The target is a bacterial protein annotated as containing a putative restriction endonuclease domain, and the sequence used may represent only one domain of it.

Target sequence: MAFALHEARAMGRSSAMTVRRPPETRSTERNAPSVEAAFQAAPEVMVAEILEGELHLSPRPARPHANVYANLSILLGRPFKFGEDGPGGWVLLAEPELHLGPRPDKVVPDLAGWRRERLPQAVGGADAPAHYALAPDWACEILSQSTRRLDQGPKMRIYAREGVGHLWHVDPIARTLDLFRLAQGDWLRVERFTGEGRVRVEPFDAIELDMALLWSE

The binding site consists mostly of loops, with some helix and strand residues, and mixes charged side chains with prolines and other nonpolar groups. The binder is a nanobody of 124 residues.

Starting sequence: EVQLVESGGGVVQPGGSLRLSCAASGFSISIVNMYWYRQAAGIERELIASIAFNGNINYVDSVKGRFTISRDNSENTMYLQMNSLRAEDTGLYYCTAPAPGPGGKKPKNPDSYWGQGTLVTVSS

A model of the two together, with the target as the first chain:
Amino acid sequence: MAFALHEARAMGRSSAMTVRRPPETRSTERNAPSVEAAFQAAPEVMVAEILEGELHLSPRPARPHANVYANLSILLGRPFKFGEDGPGGWVLLAEPELHLGPRPDKVVPDLAGWRRERLPQAVGGADAPAHYALAPDWACEILSQSTRRLDQGPKMRIYAREGVGHLWHVDPIARTLDLFRLAQGDWLRVERFTGEGRVRVEPFDAIELDMALLWSE
Amino acid sequence: EVQLVESGGGVVQPGGSLRLSCAASGFSISIVNMYWYRQAAGIERELIASIAFNGNINYVDSVKGRFTISRDNSENTMYLQMNSLRAEDTGLYYCTAPAPGPGGKKPKNPDSYWGQGTLVTVSS
């Protein structure tokens, strides 16, 4: 069954379509003990995720993914994490391990953001490797050949279920940024941004994002 | 200390209604997703409804249209209004919320907090 997306109408250079997402019957089963054990035993050089009860191991991404990752962190960190030439007010994390929902799903977005008032102050310690059970306000997936199917499939379903307000898909090969907004439980593809212009992309539309810098090496 | 306390269960005839409450303490319900589960005899717990921190609501098909989840942030309480109850709705009803803050591979903090449950019996 294809995953259906709710998409807003956009200006004439992008297509918007409204797709009604059927309500999912959520499984209440915990992850199988064998899946949990395999997650814990995953090699440290791999990204391990449990998505809809299945373990997925992903290799480190290729250089175009890593480049966009670094550029996005730079472009968003200053205005939103640090409040320099922008409003601040965000906690932005790279590759946070998220434990979301009932099984749980164990998901690692490339970047995730929370409004600062939502994330309780953590007391750091050597004994407590971080993961978060709080769904982020924003998540970003930088697409790669090895992970695209997961990013466009089960991860979108999980983020929608958990109420993530905005999702970005950034394709470093096609040089596109897809903005999704959660509307009444379904993803609305608000716009696909292409090219190297300056754009305002929710939820970080307080600044102009320079897409030429996003792709720059 | 985080606590979740369910109440409002009871015995009701088919077609009847009950309203469950989940009172939370030790954290604000406005910043987390919250969930209702039920457990019928001999069956594992099943998720039936959720309300996300941003207000998005989901139901499983078997309760959609009959049950309504809501919350009152000023009372720090989540609710489940159950209408048109059926015999198969009989079970223990639990609320749960994710633990805020970091966890680990050897969890010092649980991933979720759970209440003790409130019993709903639908019988003629």

Numbering is sequential along each chain and follows no antibody scheme. All structures are predictions, and every effect on binding is computed from them rather than measured. Each round mutates the best design so far, called the template, and is compared with it.

## Round 1: positions 53 and 105

The first mutations are Phe53 to Asn in CDR2 and Lys105 to Thr in CDR3. Phe53 rests against target Arg118, Ala135 and Asp137, while Lys105 only grazes target Pro129. The pair is computed to be unfavorable, and the template stays. No reliable binding pose emerges, plausibly because the aromatic ring is lost, although the two mutations cannot be separated.

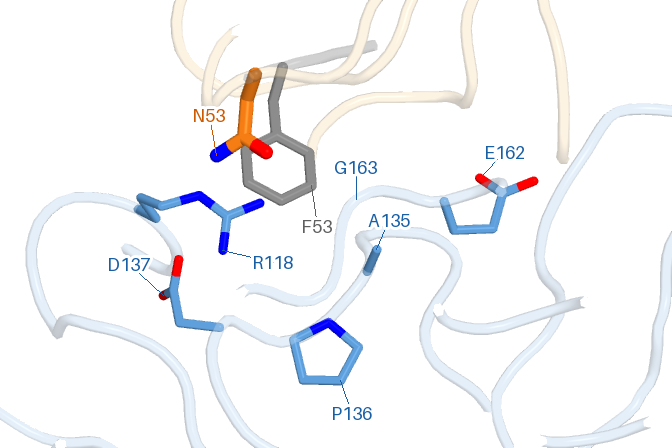
Phe53 to Asn near target Arg118, Ala135 and Asp137, with the old side chain gray, the new one orange and target residues blue. Throughout, dashed lines are the polar contacts of just the one model drawn; the text counts only contacts that most of the models share.

## Round 2: positions 53 and 110

Phe53 to Tyr adds a hydroxyl to the same ring, and Pro110 to Ile replaces a CDR3 residue with no stable target contact. The predicted effect is positive, and both enter the template. Tyr53 still lies against target Arg118 and Asp137, and now hydrogen bonds to Asp137 and the backbone of target Pro136. The pose shifts: binder Tyr35 and Thr96 meet target Pro102, and binder Gly104 gains a backbone hydrogen bond with target Ala133. Binder Pro98 loses its packing against that alanine, and binder Asp111 its bond to target His131. Since Ile110 makes no lasting contact, the hydroxyl is the likelier cause, though it is not tested alone.

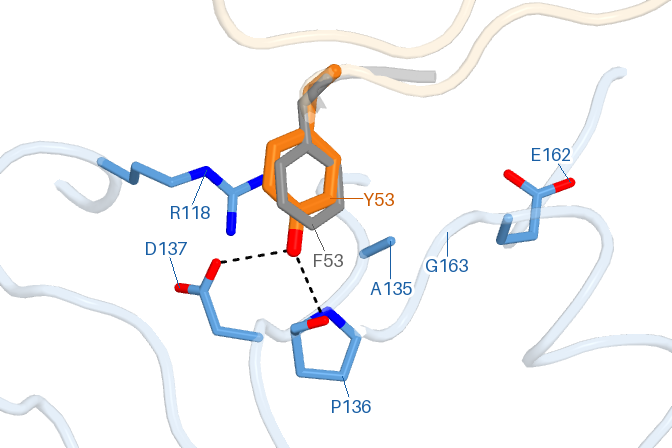
Phe53 to Tyr beside target Arg118, Pro136 and Asp137.

## Round 3: position 35

Tyr35 to Ala removes a CDR1 side chain that lies against target Gly101 and Pro102 and hydrogen bonds to target Glu162. By the model, this variant is far less likely to bind, and it is discarded. It cannot be placed with confidence, suggesting that tyrosine anchors the binder by offering a flat surface to the loop and a donor to the carboxylate.

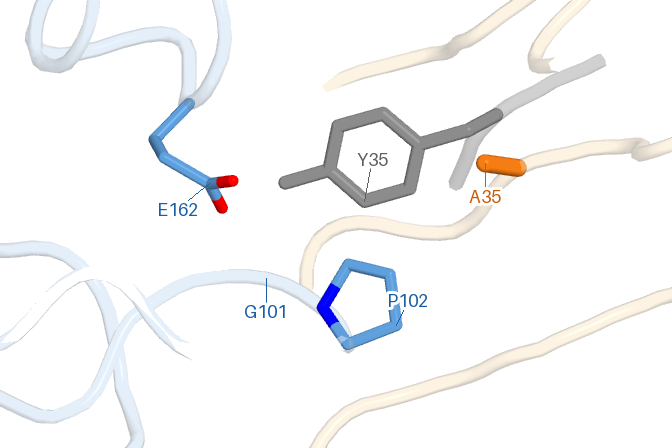
Tyr35 to Ala with target Gly101, Pro102 and Glu162.

## Round 4: positions 35 and 99

Tyr35 to Leu alters the same contacts, while Ala99 to Val enlarges a CDR3 residue with no regular target partner. The computed result is strongly unfavorable, and neither is kept. The pose is again uncertain. Leucine is hydrophobic but lacks both ring and hydroxyl, which could explain the loss without clearing Val99.

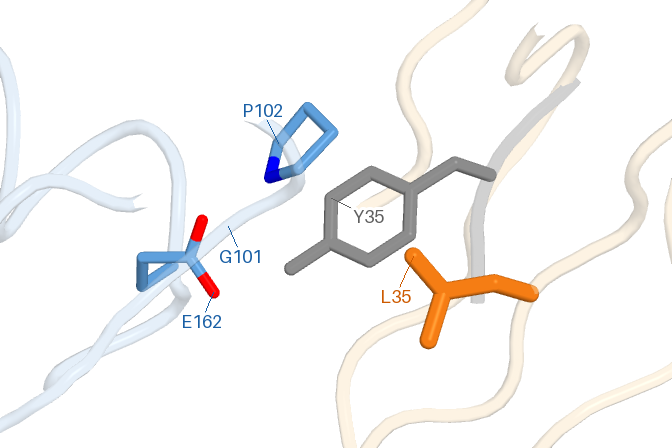
Tyr35 to Leu facing target Gly101, Pro102 and Glu162.

## Round 5: position 53

Tyr53 to Pro replaces the residue that touches target Arg118 and bonds to target Pro136 and Asp137. The predicted effect is strongly negative, so tyrosine remains. No dependable complex is found. Proline cannot supply those side-chain interactions, and its constrained backbone may also distort CDR2.

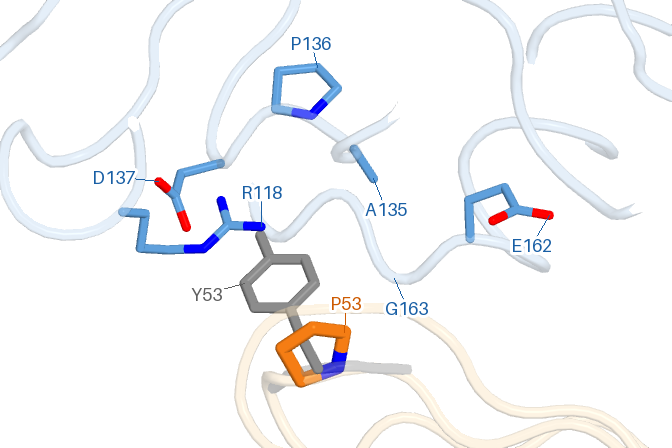
Tyr53 to Pro, laid onto the template pose, near target Arg118, Pro136 and Asp137.

## Round 6: positions 35 and 104

Tyr35 to Asp changes the partner of target Glu162, and Gly104 to Met changes the CDR3 residue whose backbone bonds to target Ala133. Together they make binding much less likely in the model, and both are dropped. With no trustworthy pose, the reasons are tentative: aspartate may repel Glu162, and methionine may crowd a close backbone approach.

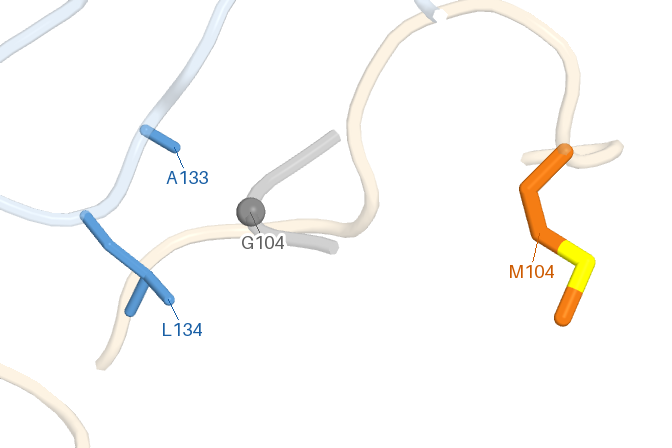
Gly104 to Met, laid onto the template pose, beside target Ala133 and Leu134.

## Round 7: positions 35 and 54

Tyr35 to Leu returns, now with Asn54 to Asp in CDR2. Asn54 touches target Gly163 and hydrogen bonds to its backbone, next to the glutamate held by Tyr35. The combination is computed to be highly unfavorable and is not retained. Its placement is unresolved. Aspartate lacks the amide donor of asparagine, but losing Tyr35 could account for the result by itself.

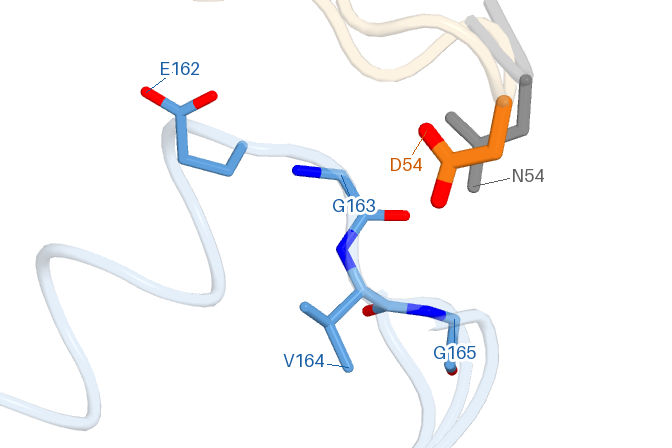
Asn54 to Asp, laid onto the template pose, along target Glu162 to Gly165.

## Round 8: positions 35 and 56

Tyr35 to Asn puts a small amide in place of the ring beside target Gly101 and Pro102. Asn56 to Arg replaces a CDR2 residue that contacts target Leu182. A large negative effect is predicted, leaving the template unchanged. The model settles on no pose. Asn35 is probably too short to span the tyrosine's contacts, and the separate effect of Arg56 is unknown.

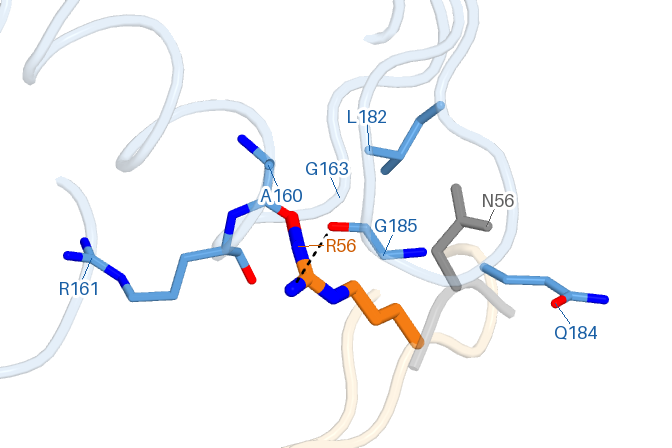
Asn56 to Arg near target Ala160, Leu182 and Gly185.

## Round 9: position 53

Tyr53 to Arg exchanges the ring against target Arg118 and Asp137 for a flexible cation. The variant is less likely to bind, by the model, and is set aside. It has no well-defined pose. Although arginine could pair with Asp137, it may be repelled by Arg118, and all the variants here fit a preference for an aromatic ring.

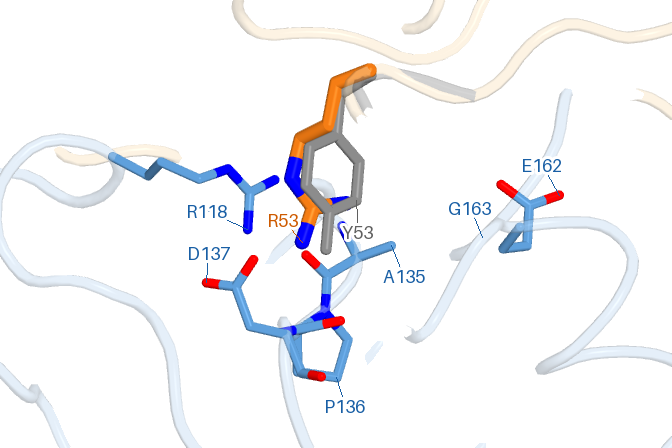
Tyr53 to Arg, laid onto the template pose, with target Arg118 and Asp137.

## Round 10: position 57

Ile57 to Ala shortens a CDR2 residue that makes no consistent target contact. The mutation is computed to be favorable and joins the template. Ala57 just brushes target Gly185, and binder Asn54 loses its packing against target Gly163. These contacts do not explain the gain.

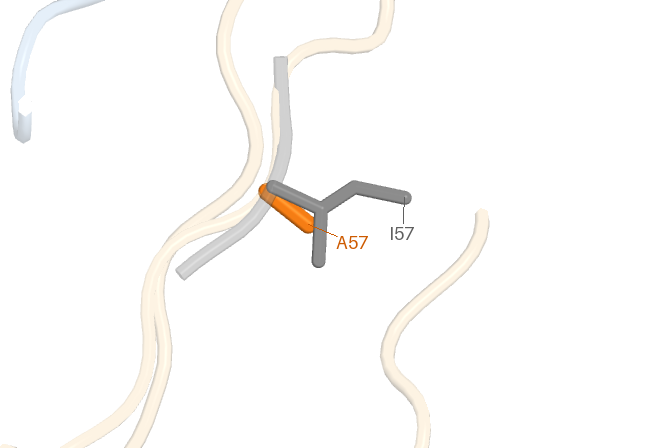
Ile57 to Ala, with no target residue close enough to be drawn.

## Round 11: positions 100 and 109

Pro100 to Val and Asn109 to Gly change CDR3 residues that both lack a stable target contact. The model finds binding more likely, and both are carried forward. Val100 sits against target Pro120 and Leu134, whereas Gly109 remains unengaged. Elsewhere, binder Ile31, Asn33 and Pro102 gain packing with target Pro120, Glu162 and Ala122, respectively. Valine plausibly suits this nonpolar patch, but altered loop flexibility from either mutation may contribute.

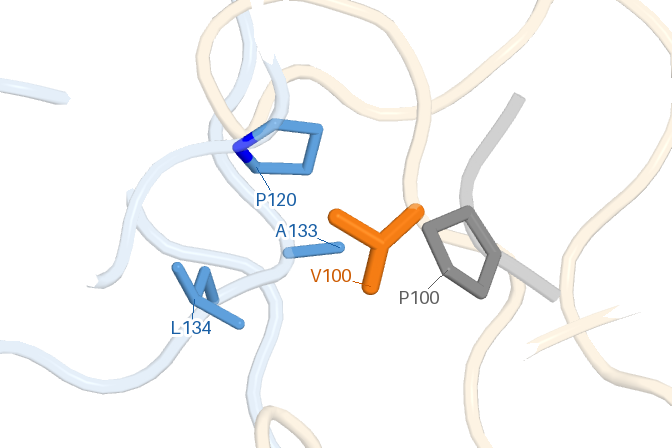
Pro100 to Val with target Pro120, Ala133 and Leu134.

## Round 12: positions 35 and 98

Tyr35 to Ser shortens the residue contacting target Gly101, Pro102 and Glu162, and Pro98 to Asn replaces a CDR3 residue that lightly touches target Ala133. The predicted effect is strongly negative, and neither is adopted. No convincing pose remains. Serine keeps a hydroxyl but presumably lacks the reach and surface of tyrosine, and Asn98 may add to the loss.

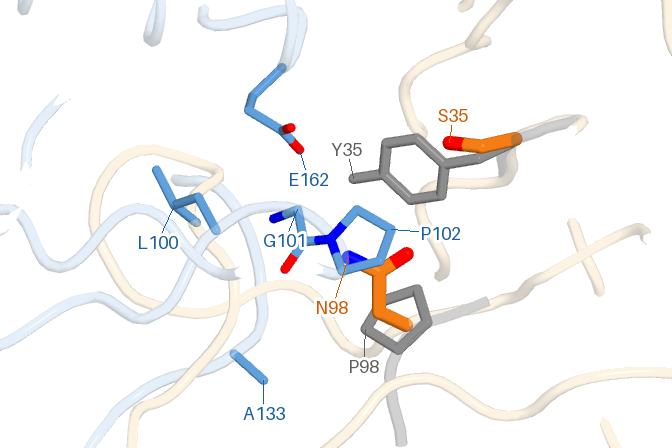
Tyr35 to Ser and Pro98 to Asn, laid onto the template pose, near target Pro102, Ala133 and Glu162.

## Round 13: position 103

Gly103 to Asn adds a side chain where CDR3 forms a backbone hydrogen bond with target Pro120. This is computed to be unfavorable, so glycine stays. Asn103 loses the bond and only skims target Gln121. Binder Ile31 and Val100 lose contact with target Pro120, and binder Pro102 with target Ala122, although Tyr53 gains a hydrogen bond to target Arg118. Glycine probably permits a loop shape that asparagine disturbs.

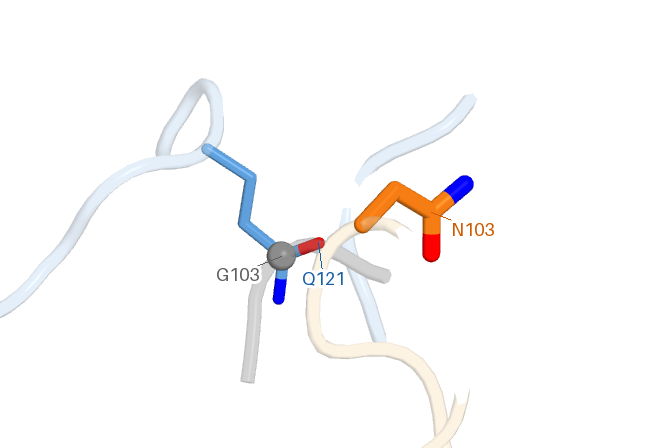
Gly103 to Asn beside target Gln121, with the old binder laid onto the new pose.

## Round 14: position 58

Asn58 to Val changes a CDR2 residue resting against target Arg161. The predicted effect is positive, making this the new template. Val58 has only marginal contact with target Ala160 and Arg161, and binder Val100 no longer meets target Pro120. The contacts offer no clear reason for the improvement.

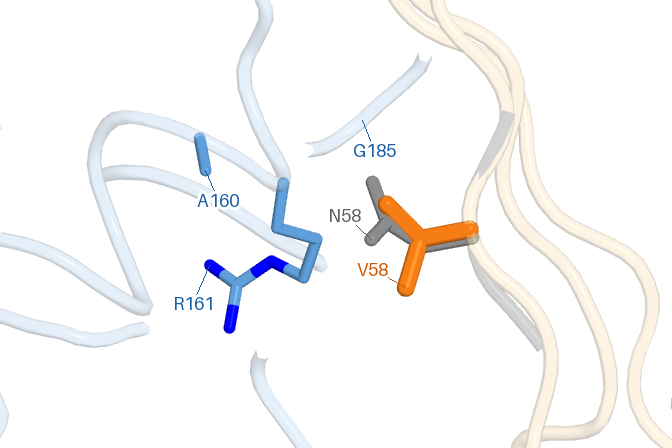
Asn58 to Val near target Ala160, Arg161 and Gly185.

## Round 15: position 28

Ser28 to Thr adds a methyl group to a CDR1 residue without a persistent target contact. The computed effect is about neutral, and the template keeps serine. Threonine is equally unengaged, which probably explains the indifference.

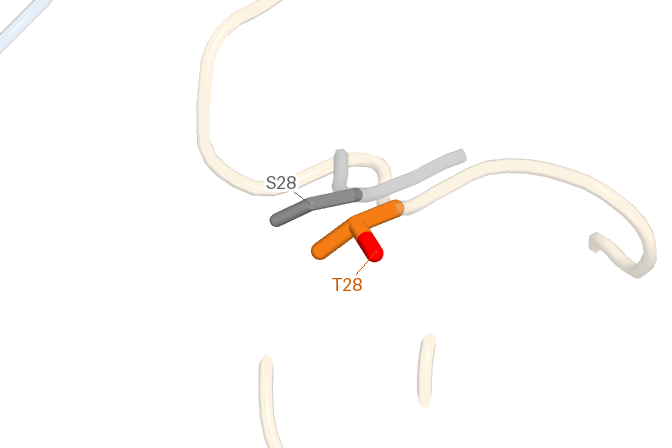
Ser28 to Thr, with no target residue near enough to show.

## Round 16: position 106

Lys106 to Ala truncates a CDR3 residue that lies against target His99 and His131, hydrogen bonding to the former and, backbone to backbone, with the latter. By the model, binding is about as likely as before, and lysine is retained. Ala106 keeps only the packing with His131, suggesting that the other contacts add little net benefit.

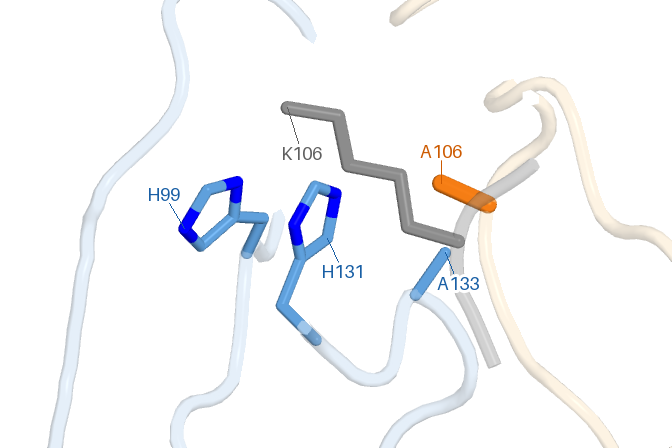
Lys106 to Ala with target His99, His131 and Ala133.

## The resulting interface

The best design is the template from round 14, carrying Phe53 to Tyr, Ile57 to Ala, Asn58 to Val, Pro100 to Val, Asn109 to Gly and Pro110 to Ile. It is predicted to be far more likely to bind than the starting design, and its interface is modelled with confidence.

Final sequence: EVQLVESGGGVVQPGGSLRLSCAASGFSISIVNMYWYRQAAGIERELIASIAYNGNAVYVDSVKGRFTISRDNSENTMYLQMNSLRAEDTGLYYCTAPAVGPGGKKPKGIDSYWGQGTLVTVSS

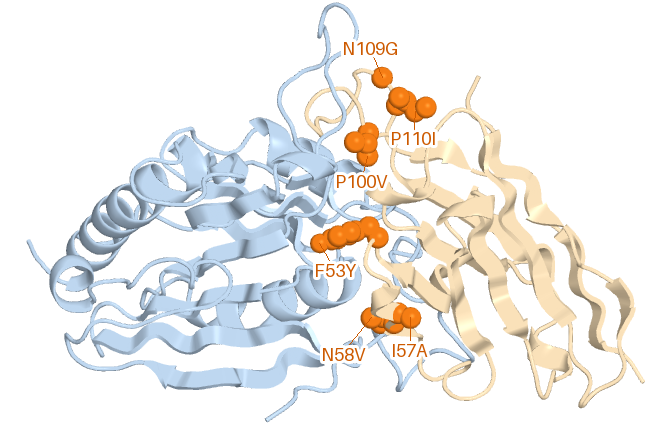
The final complex, with the target pale blue, the binder pale orange and side chains that differ from the start as orange spheres.

The predictions favor a binder built around two aromatic residues. Position 35 prefers tyrosine, covering target Gly101 and Pro102 and bonding to target Glu162, which binder Asn33 also engages. Position 53 prefers a ring against target Arg118, apparently best with a hydroxyl for target Asp137. In CDR3, the favored design has glycines at 103 and 104 making backbone hydrogen bonds, and a small hydrophobic residue at 100 against target Ala133 and Leu134, though only position 103 is tested alone. Ala57 and Val58 are also favored, for unclear reasons.

In the final model, binder Asn54 and Asn56 bond to the target backbone, and framework Arg45 forms an untested salt bridge with target Glu29, close to the like-charged binder Glu44. Threonine at 28 and alanine at 106 are tolerated. The predictions argue against a smaller or nonaromatic residue at 35, against Asn, Pro or Arg at 53, and against adding bulk to the glycines where CDR3 meets the target backbone.